The target is an ATP-grasp domain-containing protein from Lactobacillus, possibly a single domain of it. Its site combines an exposed strand edge, a hydrophobic helix face and neighbouring loops. Every structure and outcome here is computed, and none is measured.

Target: MFNYSEWFFNKKIQLNKGTSEAKEICIYRGWMFKPNEYKIFYHELADKNLQLLTAPAQYNRMHEFPLIYPKVAENTPRIKTYAFNERINIEELQKIFARFLVKDYVKSVKNTSFPKFFDQKTSQTNFDNWMKVFYKYRSDLLTGGICIKEYVDLKKYADHTNEWRVFYFHGNPFIILPNSGQSKEAPSVPQALVDKYSNLESPFYTIDYGEETNGQWIIIETGDGGVSGLPDNTNVNEFYKGLFRD

Starting minibinder, 66 residues: MALRIISPNADELIEQFPDEISELVPTEDGRAFMKVVDEEDPDFELNVLLTPEQAERVREILRRRQ

Modelled complex:
């Protein structure tokens, strides 16, 4: 365990246990880091003989979706990226996508008033106004750039989309969890798809899968395993038993 | 393979961020999972395994909010 406030305010690691002169392999489980913050944390632990299993480049690649997109493009909706504060011509997007959503490289806006998607009816003025709202809400959390993603309809079971979060450790998909509050009676993600993405060159990561209304399965998002949350109603004992099972 | 897990300190979270604790979910042997919400990213939820002693402290915090 480390002192959270000391790290985030002073960039100083204080451990509740002493360190060894011998290197220890470790994993992180906690709140997310910006890429620069993770790199600093990684090296500060390494100076204390604590080797995080996930290297900074591996963390970034799974955490920022456009970085892993080339490896998952076959099974995920299309994206288009823009720099921060670049004015986006909505007609350009409307030529590519019937509907699309806005996020930074990591997260979308979680305000209920923000549109789930934009479409062929969206004016440039309305889009520009919503982009101002996006920047206001994300503020200091903005990461990487703007990621425009094709919007697809997900199949619902009892008003919940059919979404599953899979945790991978050393290429092993060791737990598959319902991720939207759907019943476990909803169809699970096909094992063949889970296995297809078991080698994204990170030791610990997540993939969120979703069933489309047409019955196809897609990758919704990826994440680093150290900062990906457990869905509600997760058996946390099963999670840690699966993780330590090797 | 023995893994060492590096996580935020549970006692610090309980002491310094009690308002960020949203839920306590009992598990085996009097232990529990404490759900902590990141105020900066409310969509991220941290689940921290507590000892029975830590879980009792969190029960008191949550009880006082009712």
């Amino acid at each position: 365990m480390f002192n959270y406030s000391e790290w985030f305010f002073n960039k100083k690691i204080q451990l509740n246990k002493g360190t060894s002169e011998a290197k220890e392999i470790c994993i992180y489980r906690g709140w997310m880091f910006k890429p620069n913050e993770y790199k600093i944390f990684y090296h500060e632990l390494a100076d204390k003989n604590l080797q995080l299993l996930t290297a900074p480049a591996q963390y970034n690649r799974m955490h920022e979706f456009p970085l892993i997109y080339p490896k998952v493009a076959e099974n995920t909706p299309r994206i288009k990226t823009y720099a921060f504060n670049e004015r986006i011509n909505i007609e350009e997007l409307q030529k590519i996508f019937a509907r699309f959503l806005v996020k930074d490289y990591v997260k979308s806006v979680k305000n209920t008033s923000f549109p789930k998607f934009f479409d062929q009816k969206t004016s440039q003025t309305n889009f520009d106004n919503w982009m101002k709202v996006f920047y206001k809400y994300r503020s200091d959390l903005l990461t990487g750039g703007i990621c425009i993603k094709e919007y697809v309809d997900l199949k619902k079971y009892a008003d919940h989309t059919n979404e599953w979060r899979v945790f991978y450790f050393h290429g092993n998909p060791f737990i598959i969890l319902p991720n939207s509050g759907q019943s476990k009676e909803a169809p699970s993600v096909p094992q063949a798809l889970v296995d297809k993405y078991s080698n994204l060159e990170s030791p610990f990561y997540t993939i969120d899968y979703g069933e489309e209304t047409n019955g196809q399965w897609i990758i919704i998002e990826t994440g680093d395993g150290g900062v990906s949350g457990l869905p509600d109603n997760t058996n946390v004992n099963e999670f840690y038993k699966g993780l330590f099972r090797d | 393979m023995a893994l060492r897990i590096i996580s935020p300190n549970a006692d610090e979270l309980i002491e310094q961020f009690p308002d960020e604790i949203s839920e306590l979910v009992p598990t085996e042997d009097g232990r529990a999972f404490m759900k902590v919400v990141d105020e900066e990213d409310p969509d991220f939820e941290l689940n921290v395994l507590l000892t029975p002693e830590q879980a009792e402290r969190v029960r008191e915090i949550l009880r006082r909010r009712q």

The binder's first strand pairs with the target's backbone at Ile27 and Arg29, while its fourth strand lies near the target's Gly30, Trp31 and Asp232. Each candidate makes swaps in the incumbent, the best binder so far, and these carry forward only if it takes the incumbent's place.

Arg4Met with Phe33Thr is predicted to be about equivalent to the incumbent. In the first strand, methionine gives up arginine's salt bridge to the target's Glu24 but extends the backbone pairing to Ile25. In the third, threonine still touches the target's Val236 but loses Tyr240, which the binder's Leu49 now meets. Losses and gains may cancel.

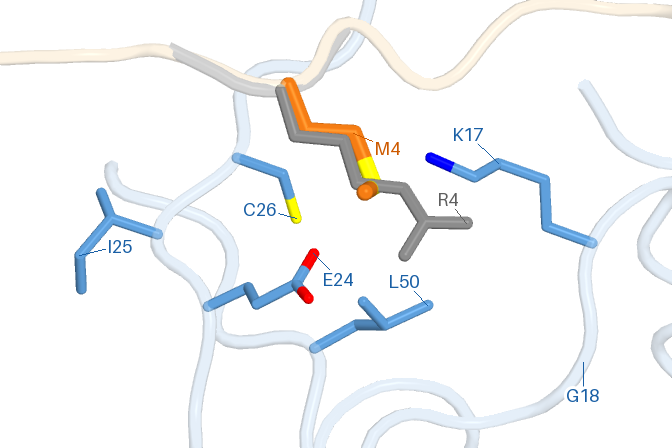
Arg4Met beside the target's Glu24, Ile25 and Cys26, with the old side chain gray, the new one orange and target residues blue. The close-ups each come from a single predicted structure, whose polar contacts are dashed; the description keeps to bonds found in a majority of the models.

For the Asp38Glu candidate, the modelled interface binds much as before. Either acid rests against the target's Trp31 from this loop, so the extra methylene seems to add little. A salt bridge appears between the binder's Glu28 and the target's Lys241, without evident benefit.

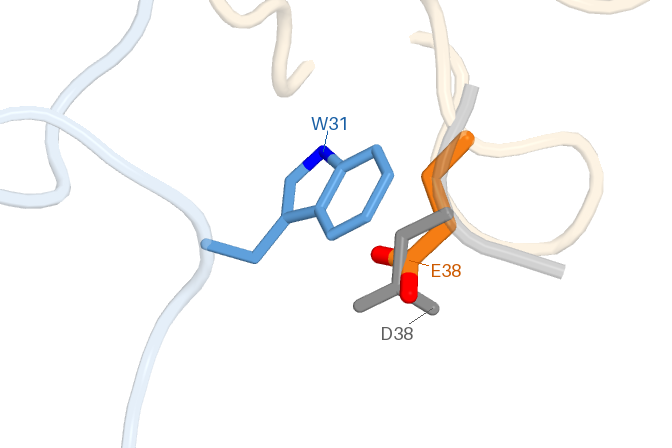
Asp38Glu beside the target's Trp31.

Predicted binding under Asn9Thr and Asp38Phe is impaired. Of these loop residues, Asn9 had a backbone hydrogen bond to the target's Phe2, and Asp38 touched Trp31. The candidate cannot be placed reliably on the target, leaving no contacts to show which swap is responsible.

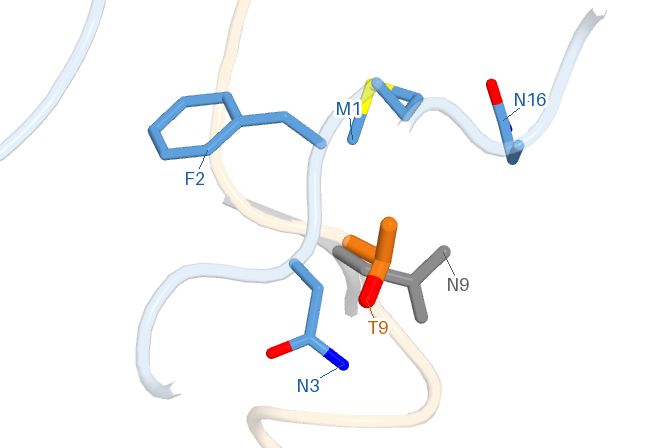
Asn9Thr with the target's Met1, Phe2, Asn3 and Asn16.

Glu45Thr with Leu46Tyr, both in the fourth strand, gives a large predicted affinity gain and becomes the incumbent. Glu45 sat near the target's like-charged Asp232, whereas neutral threonine hydrogen-bonds to the backbone of Leu230. Tyrosine keeps leucine's contacts with the target's Gly30 and Trp31, reaches Val227 and Gly229, and hydrogen-bonds to the Val227 backbone. Relieved repulsion and fuller packing could both contribute.

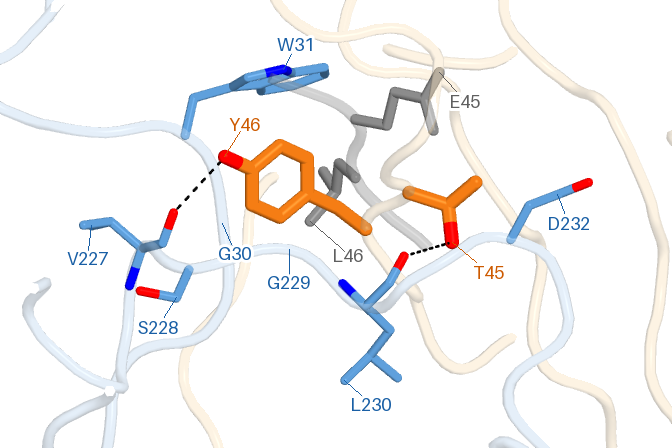
Leu46Tyr and Glu45Thr among the target's Trp31, Val227, Leu230 and Asp232.

For Glu40Asp, the computed result is weaker binding. The shorter loop residue keeps glutamate's salt bridge to the target's Arg138 and adds contact with Lys107, so the contacts do not explain the decline.

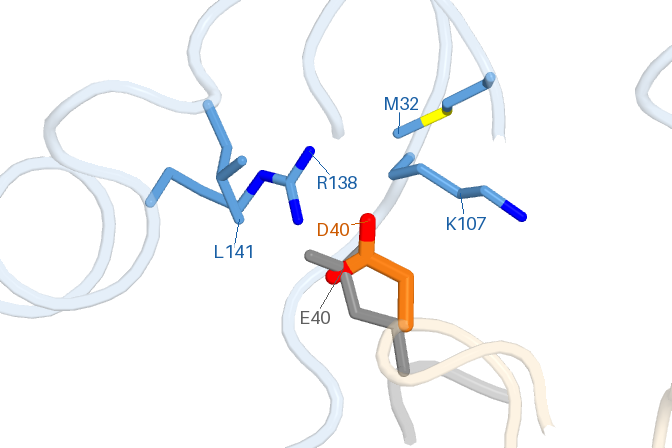
Glu40Asp near the target's Lys107 and Arg138.

What Glu28Asp produces is weaker predicted binding. Glutamate reaches from its loop to the target's Lys241, while aspartate finds no lasting partner. In this arrangement, the shorter acid probably falls short of the lysine.

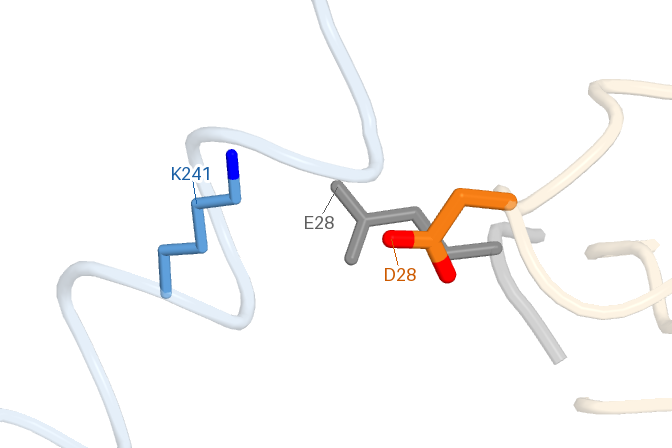
Glu28Asp and the target's Lys241.

Val25Ala is predicted to be weaker than the incumbent. This second-strand valine only grazes the target's Asn237, and alanine makes no consistent contact. The binder's Glu28 also loses its bridge to the target's Lys241, so the effect may be indirect.

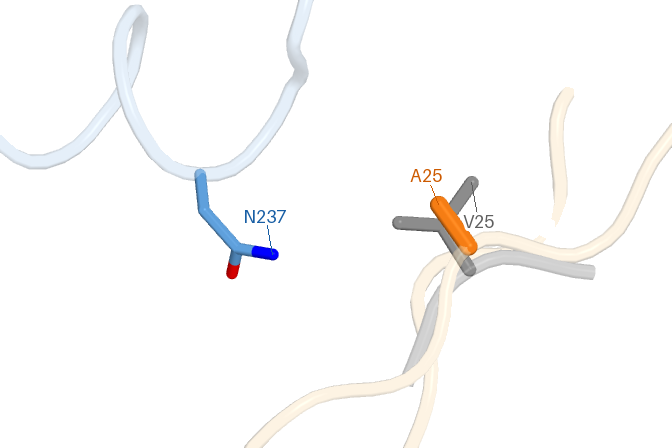
Val25Ala near the target's Asn237.

With Asn9Asp and Asn47Asp, the modelled interface binds about as well as before. Asp9 keeps the backbone bond to the target's Phe2 and adds a hydrogen bond to Asn16. In the fourth strand, Asn47 only touched the target's Val236, while Asp47 also forms a salt bridge with Arg29 and a hydrogen bond with Tyr240. These attractive additions bring no clear net gain.

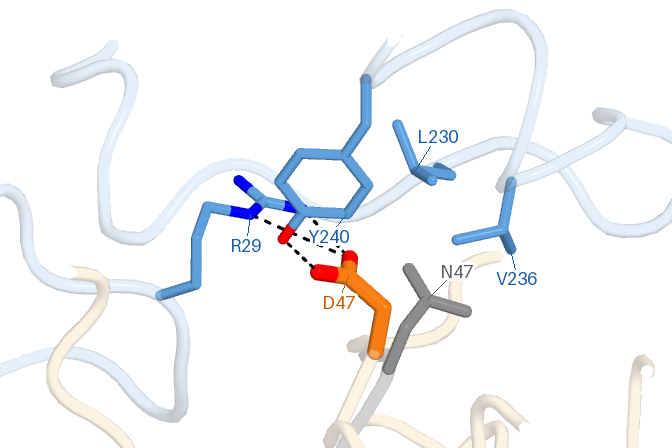
Asn47Asp among the target's Arg29, Leu230, Val236 and Tyr240.

Predicted binding under Leu3Met and Ile6Lys is severely impaired, and no trustworthy pose emerges. Leu3 lay in a hydrophobic patch including the target's Ile27, Phe169 and Phe244. Ile6 touched the target's Phe2 and Cys26 while pairing with the strand edge. Burying a lysine there would plausibly be costly, although neither swap is tested alone.

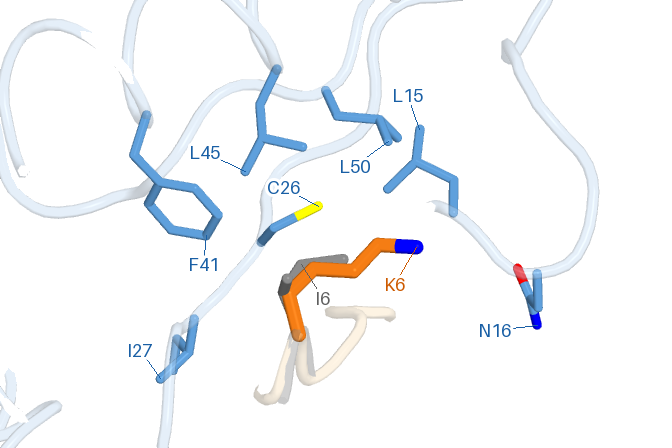
Ile6Lys near the target's Leu15, Cys26, Ile27 and Leu50.

Ser7Thr with Thr45Glu brings a large predicted affinity loss. Thr7 keeps serine's backbone bond to the target's Phe2 and adds contact with Arg29. Glu45 trades the bonds to the target's Leu230 for one to Gly229 and puts negative charge beside Asp232 again. The binder's Phe44 also loses much of its packing. Renewed repulsion is a reasonable suspect, though the swaps come together.

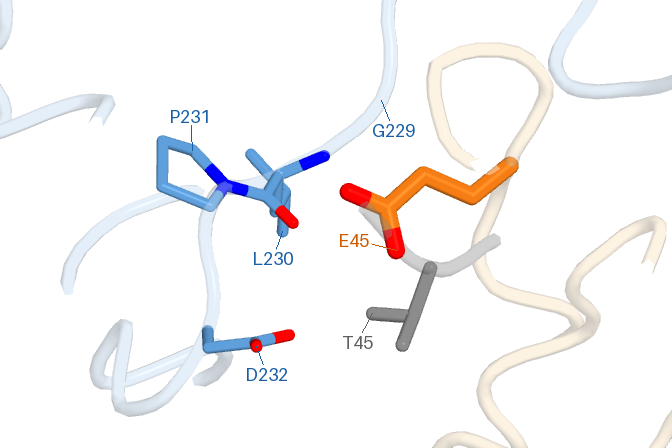
Thr45Glu beside the target's Gly229, Leu230 and Asp232.

For Leu3Pro with Asn47Asp, the computed result is tighter binding, making this the incumbent. Proline retains most of leucine's hydrophobic contacts, losing the target's Phe169, and may stiffen the approach to the first strand. Asp47 again engages the target's Arg29 and Tyr240, and also touches Leu230. Since Asn47Asp gave parity with a different partner, the credit stays with the pair.

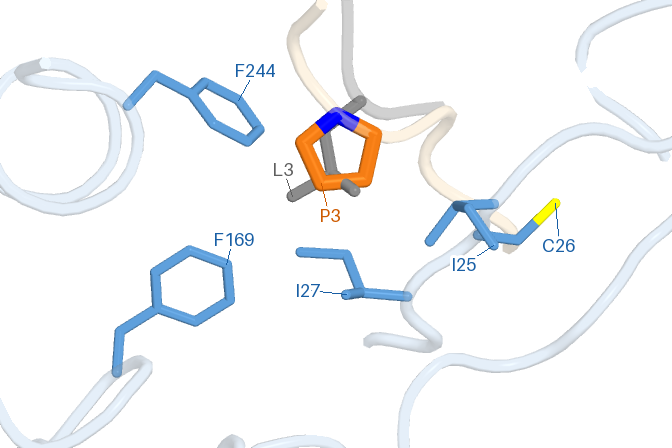
Leu3Pro against the target's Ile25, Ile27, Phe169 and Phe244.

What Tyr46Leu and Asp47Asn produce is much weaker predicted binding. Leucine still meets the target's Gly30 and Trp31 but loses Val227 and Gly229. Asparagine keeps only the target's Val236, giving up the Arg29 salt bridge and the Tyr240 hydrogen bond. Together, these reversions suggest that the fourth strand is a major anchor.

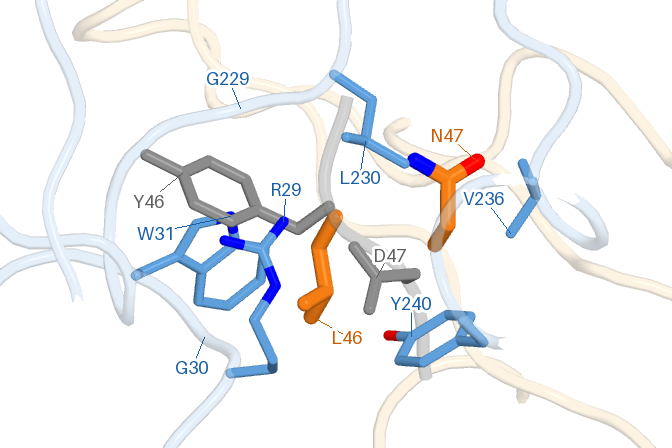
Tyr46Leu and Asp47Asn among the target's Arg29, Trp31, Gly229 and Tyr240.

Pro26Val is predicted to be stronger than the incumbent and replaces it. The second-strand proline had a backbone hydrogen bond to the target's Asn237, whereas valine has no persistent contact. Its neighbours gain, with Val25 meeting the target's Val236 and Thr27 lying against Asn237. Valine generally suits strands better than proline, so it may help by reshaping the binder.

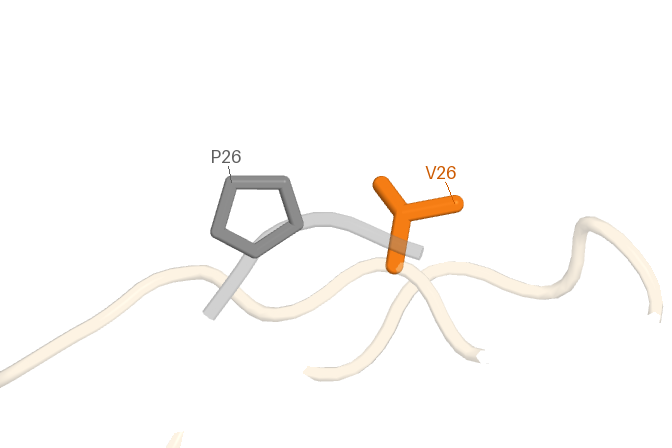
Pro26Val, with no target residue close enough to be drawn.

For the Asn9Asp candidate, the modelled interface binds essentially no differently. In the current pose, Asn9 merely brushes the target's Trp7 and Lys12 to Gln14. Aspartate gains a backbone bond to the target's Lys12, but the binder's Glu12 and Val48 lose contacts, perhaps offsetting it.

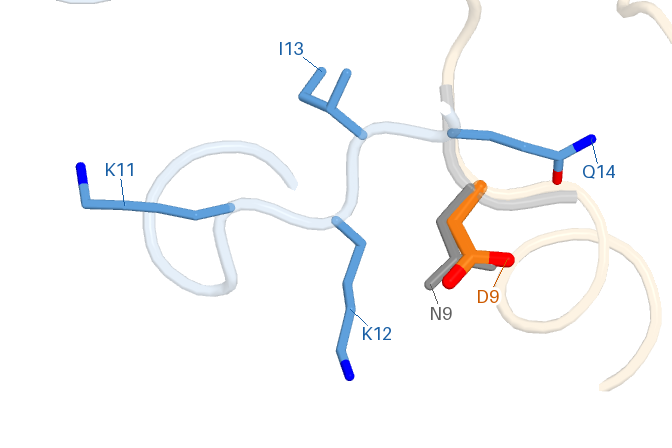
Asn9Asp beside the target's Lys11, Lys12, Ile13 and Gln14.

Predicted binding under Ser7Thr and Glu28Asp is preserved. Threonine exchanges serine's backbone bond, now to the target's Gln14, for contact with Arg29. This time Asp28 keeps the bridge to the target's Lys241 and hydrogen-bonds to Asn237, which may explain why shortening is tolerated. Ser7Thr passing here also strengthens the earlier suspicion of Thr45Glu.

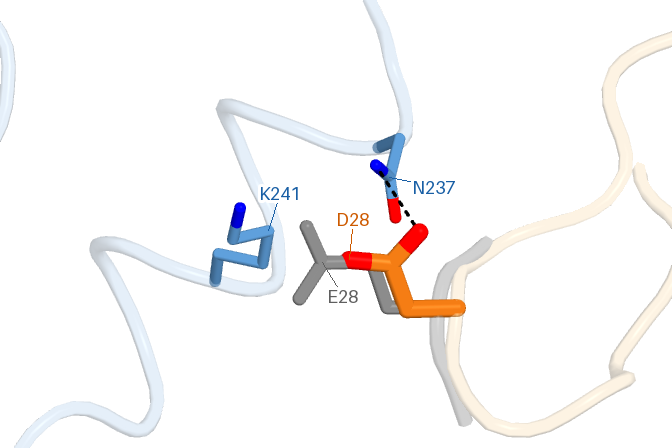
Glu28Asp with the target's Asn237 and Lys241.

Arg4His with Phe44Tyr gives predicted affinity parity. Histidine loses the salt bridge to the target's Glu24 and several other contacts, but keeps the backbone pairing with Ile27. In the loop before the fourth strand, tyrosine meets the target's Arg165 and Gly229 to Pro231 just as phenylalanine does, with no apparent role for its hydroxyl.

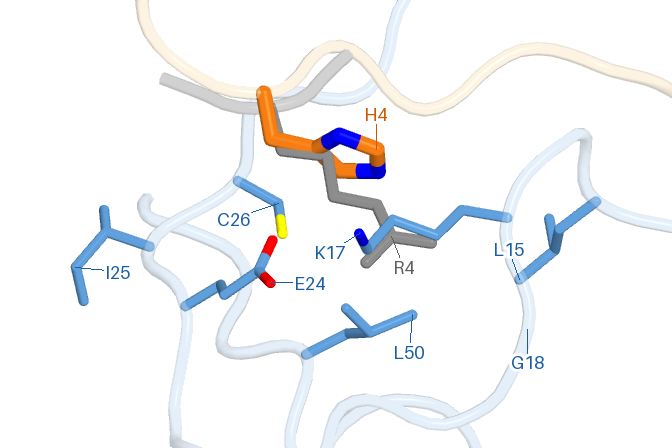
Arg4His near the target's Lys17, Glu24 and Cys26.

For Arg4Asp with Phe33Tyr, computed binding is largely unaltered. Aspartate replaces the salt bridge with a like charge near the target's Glu24, yet the backbone pairing with Ile27 survives. Tyr33 covers the target's Val236 and Tyr240 as phenylalanine does. Across its variants, position 4 seems to matter more for its backbone than its side chain.

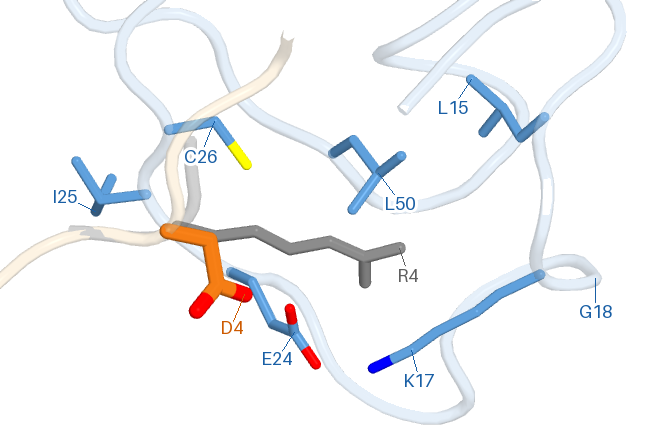
Arg4Asp near the target's Lys17, Glu24 and Cys26.

What Val25Ala produces in this incumbent is roughly unaltered predicted binding. Both side chains touch the target's Val236, whereas the earlier alanine had no consistent contact. A swap's cost evidently can depend on its background.

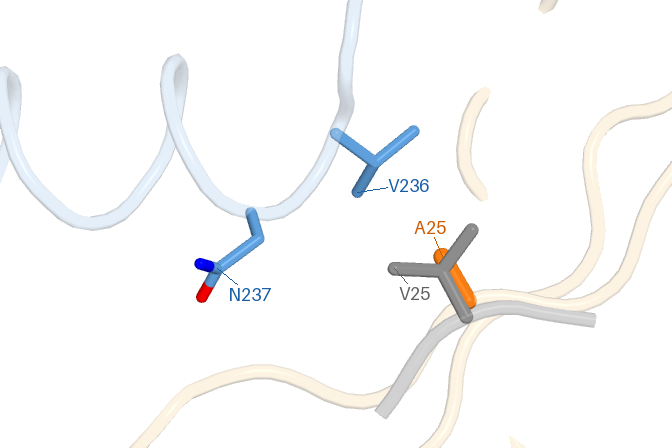
Val25Ala beside the target's Val236 and Asn237.

The best design overall is the Pro26Val candidate, which also carries Leu3Pro, Glu45Thr, Leu46Tyr and Asn47Asp. It is predicted to bind far better than the starting design, with a confidently modelled interface.

Final sequence: MAPRIISPNADELIEQFPDEISELVVTEDGRAFMKVVDEEDPDFTYDVLLTPEQAERVREILRRRQ

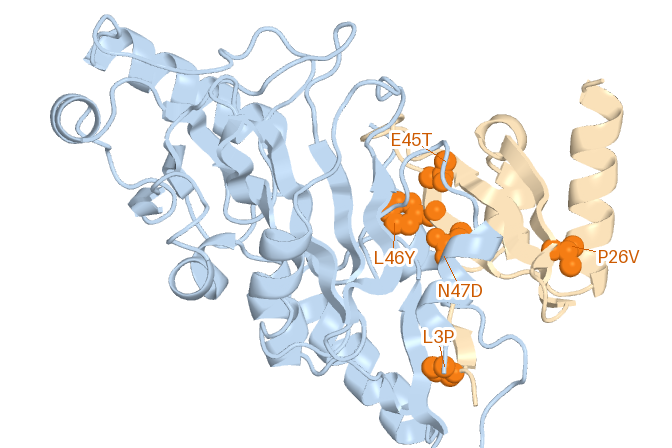
The final complex, with the target pale blue, the binder pale orange and side chains that differ from the start as orange spheres.

The predictions favor a binder anchored by its first and fourth strands. The first pairs with the target's backbone at Ile25, Ile27 and Arg29, with nonpolar residues at binder positions 3, 5 and 6 covering the patch around the target's Cys26, Ile27 and Phe244. The fourth does best with a small, neutral hydrogen-bonding residue at 45 facing the target's Leu230, tyrosine at 46 spanning Trp31 and Val227, and aspartate at 47 meeting Arg29 and Tyr240. These preferences all come from paired swaps.

In support, the predictions favor valine over proline at binder position 26, an acid at 28 that reaches the target's Lys241, and glutamate over aspartate at 40. Either phenylalanine or tyrosine appears suitable at 33 and 44, and position 4 accepts varied chemistry. The features to avoid, each seen in a pair with much weaker predicted binding, are negative charge at 45 beside the target's Asp232, lysine at 6, and the joint loss of Tyr46 and Asp47.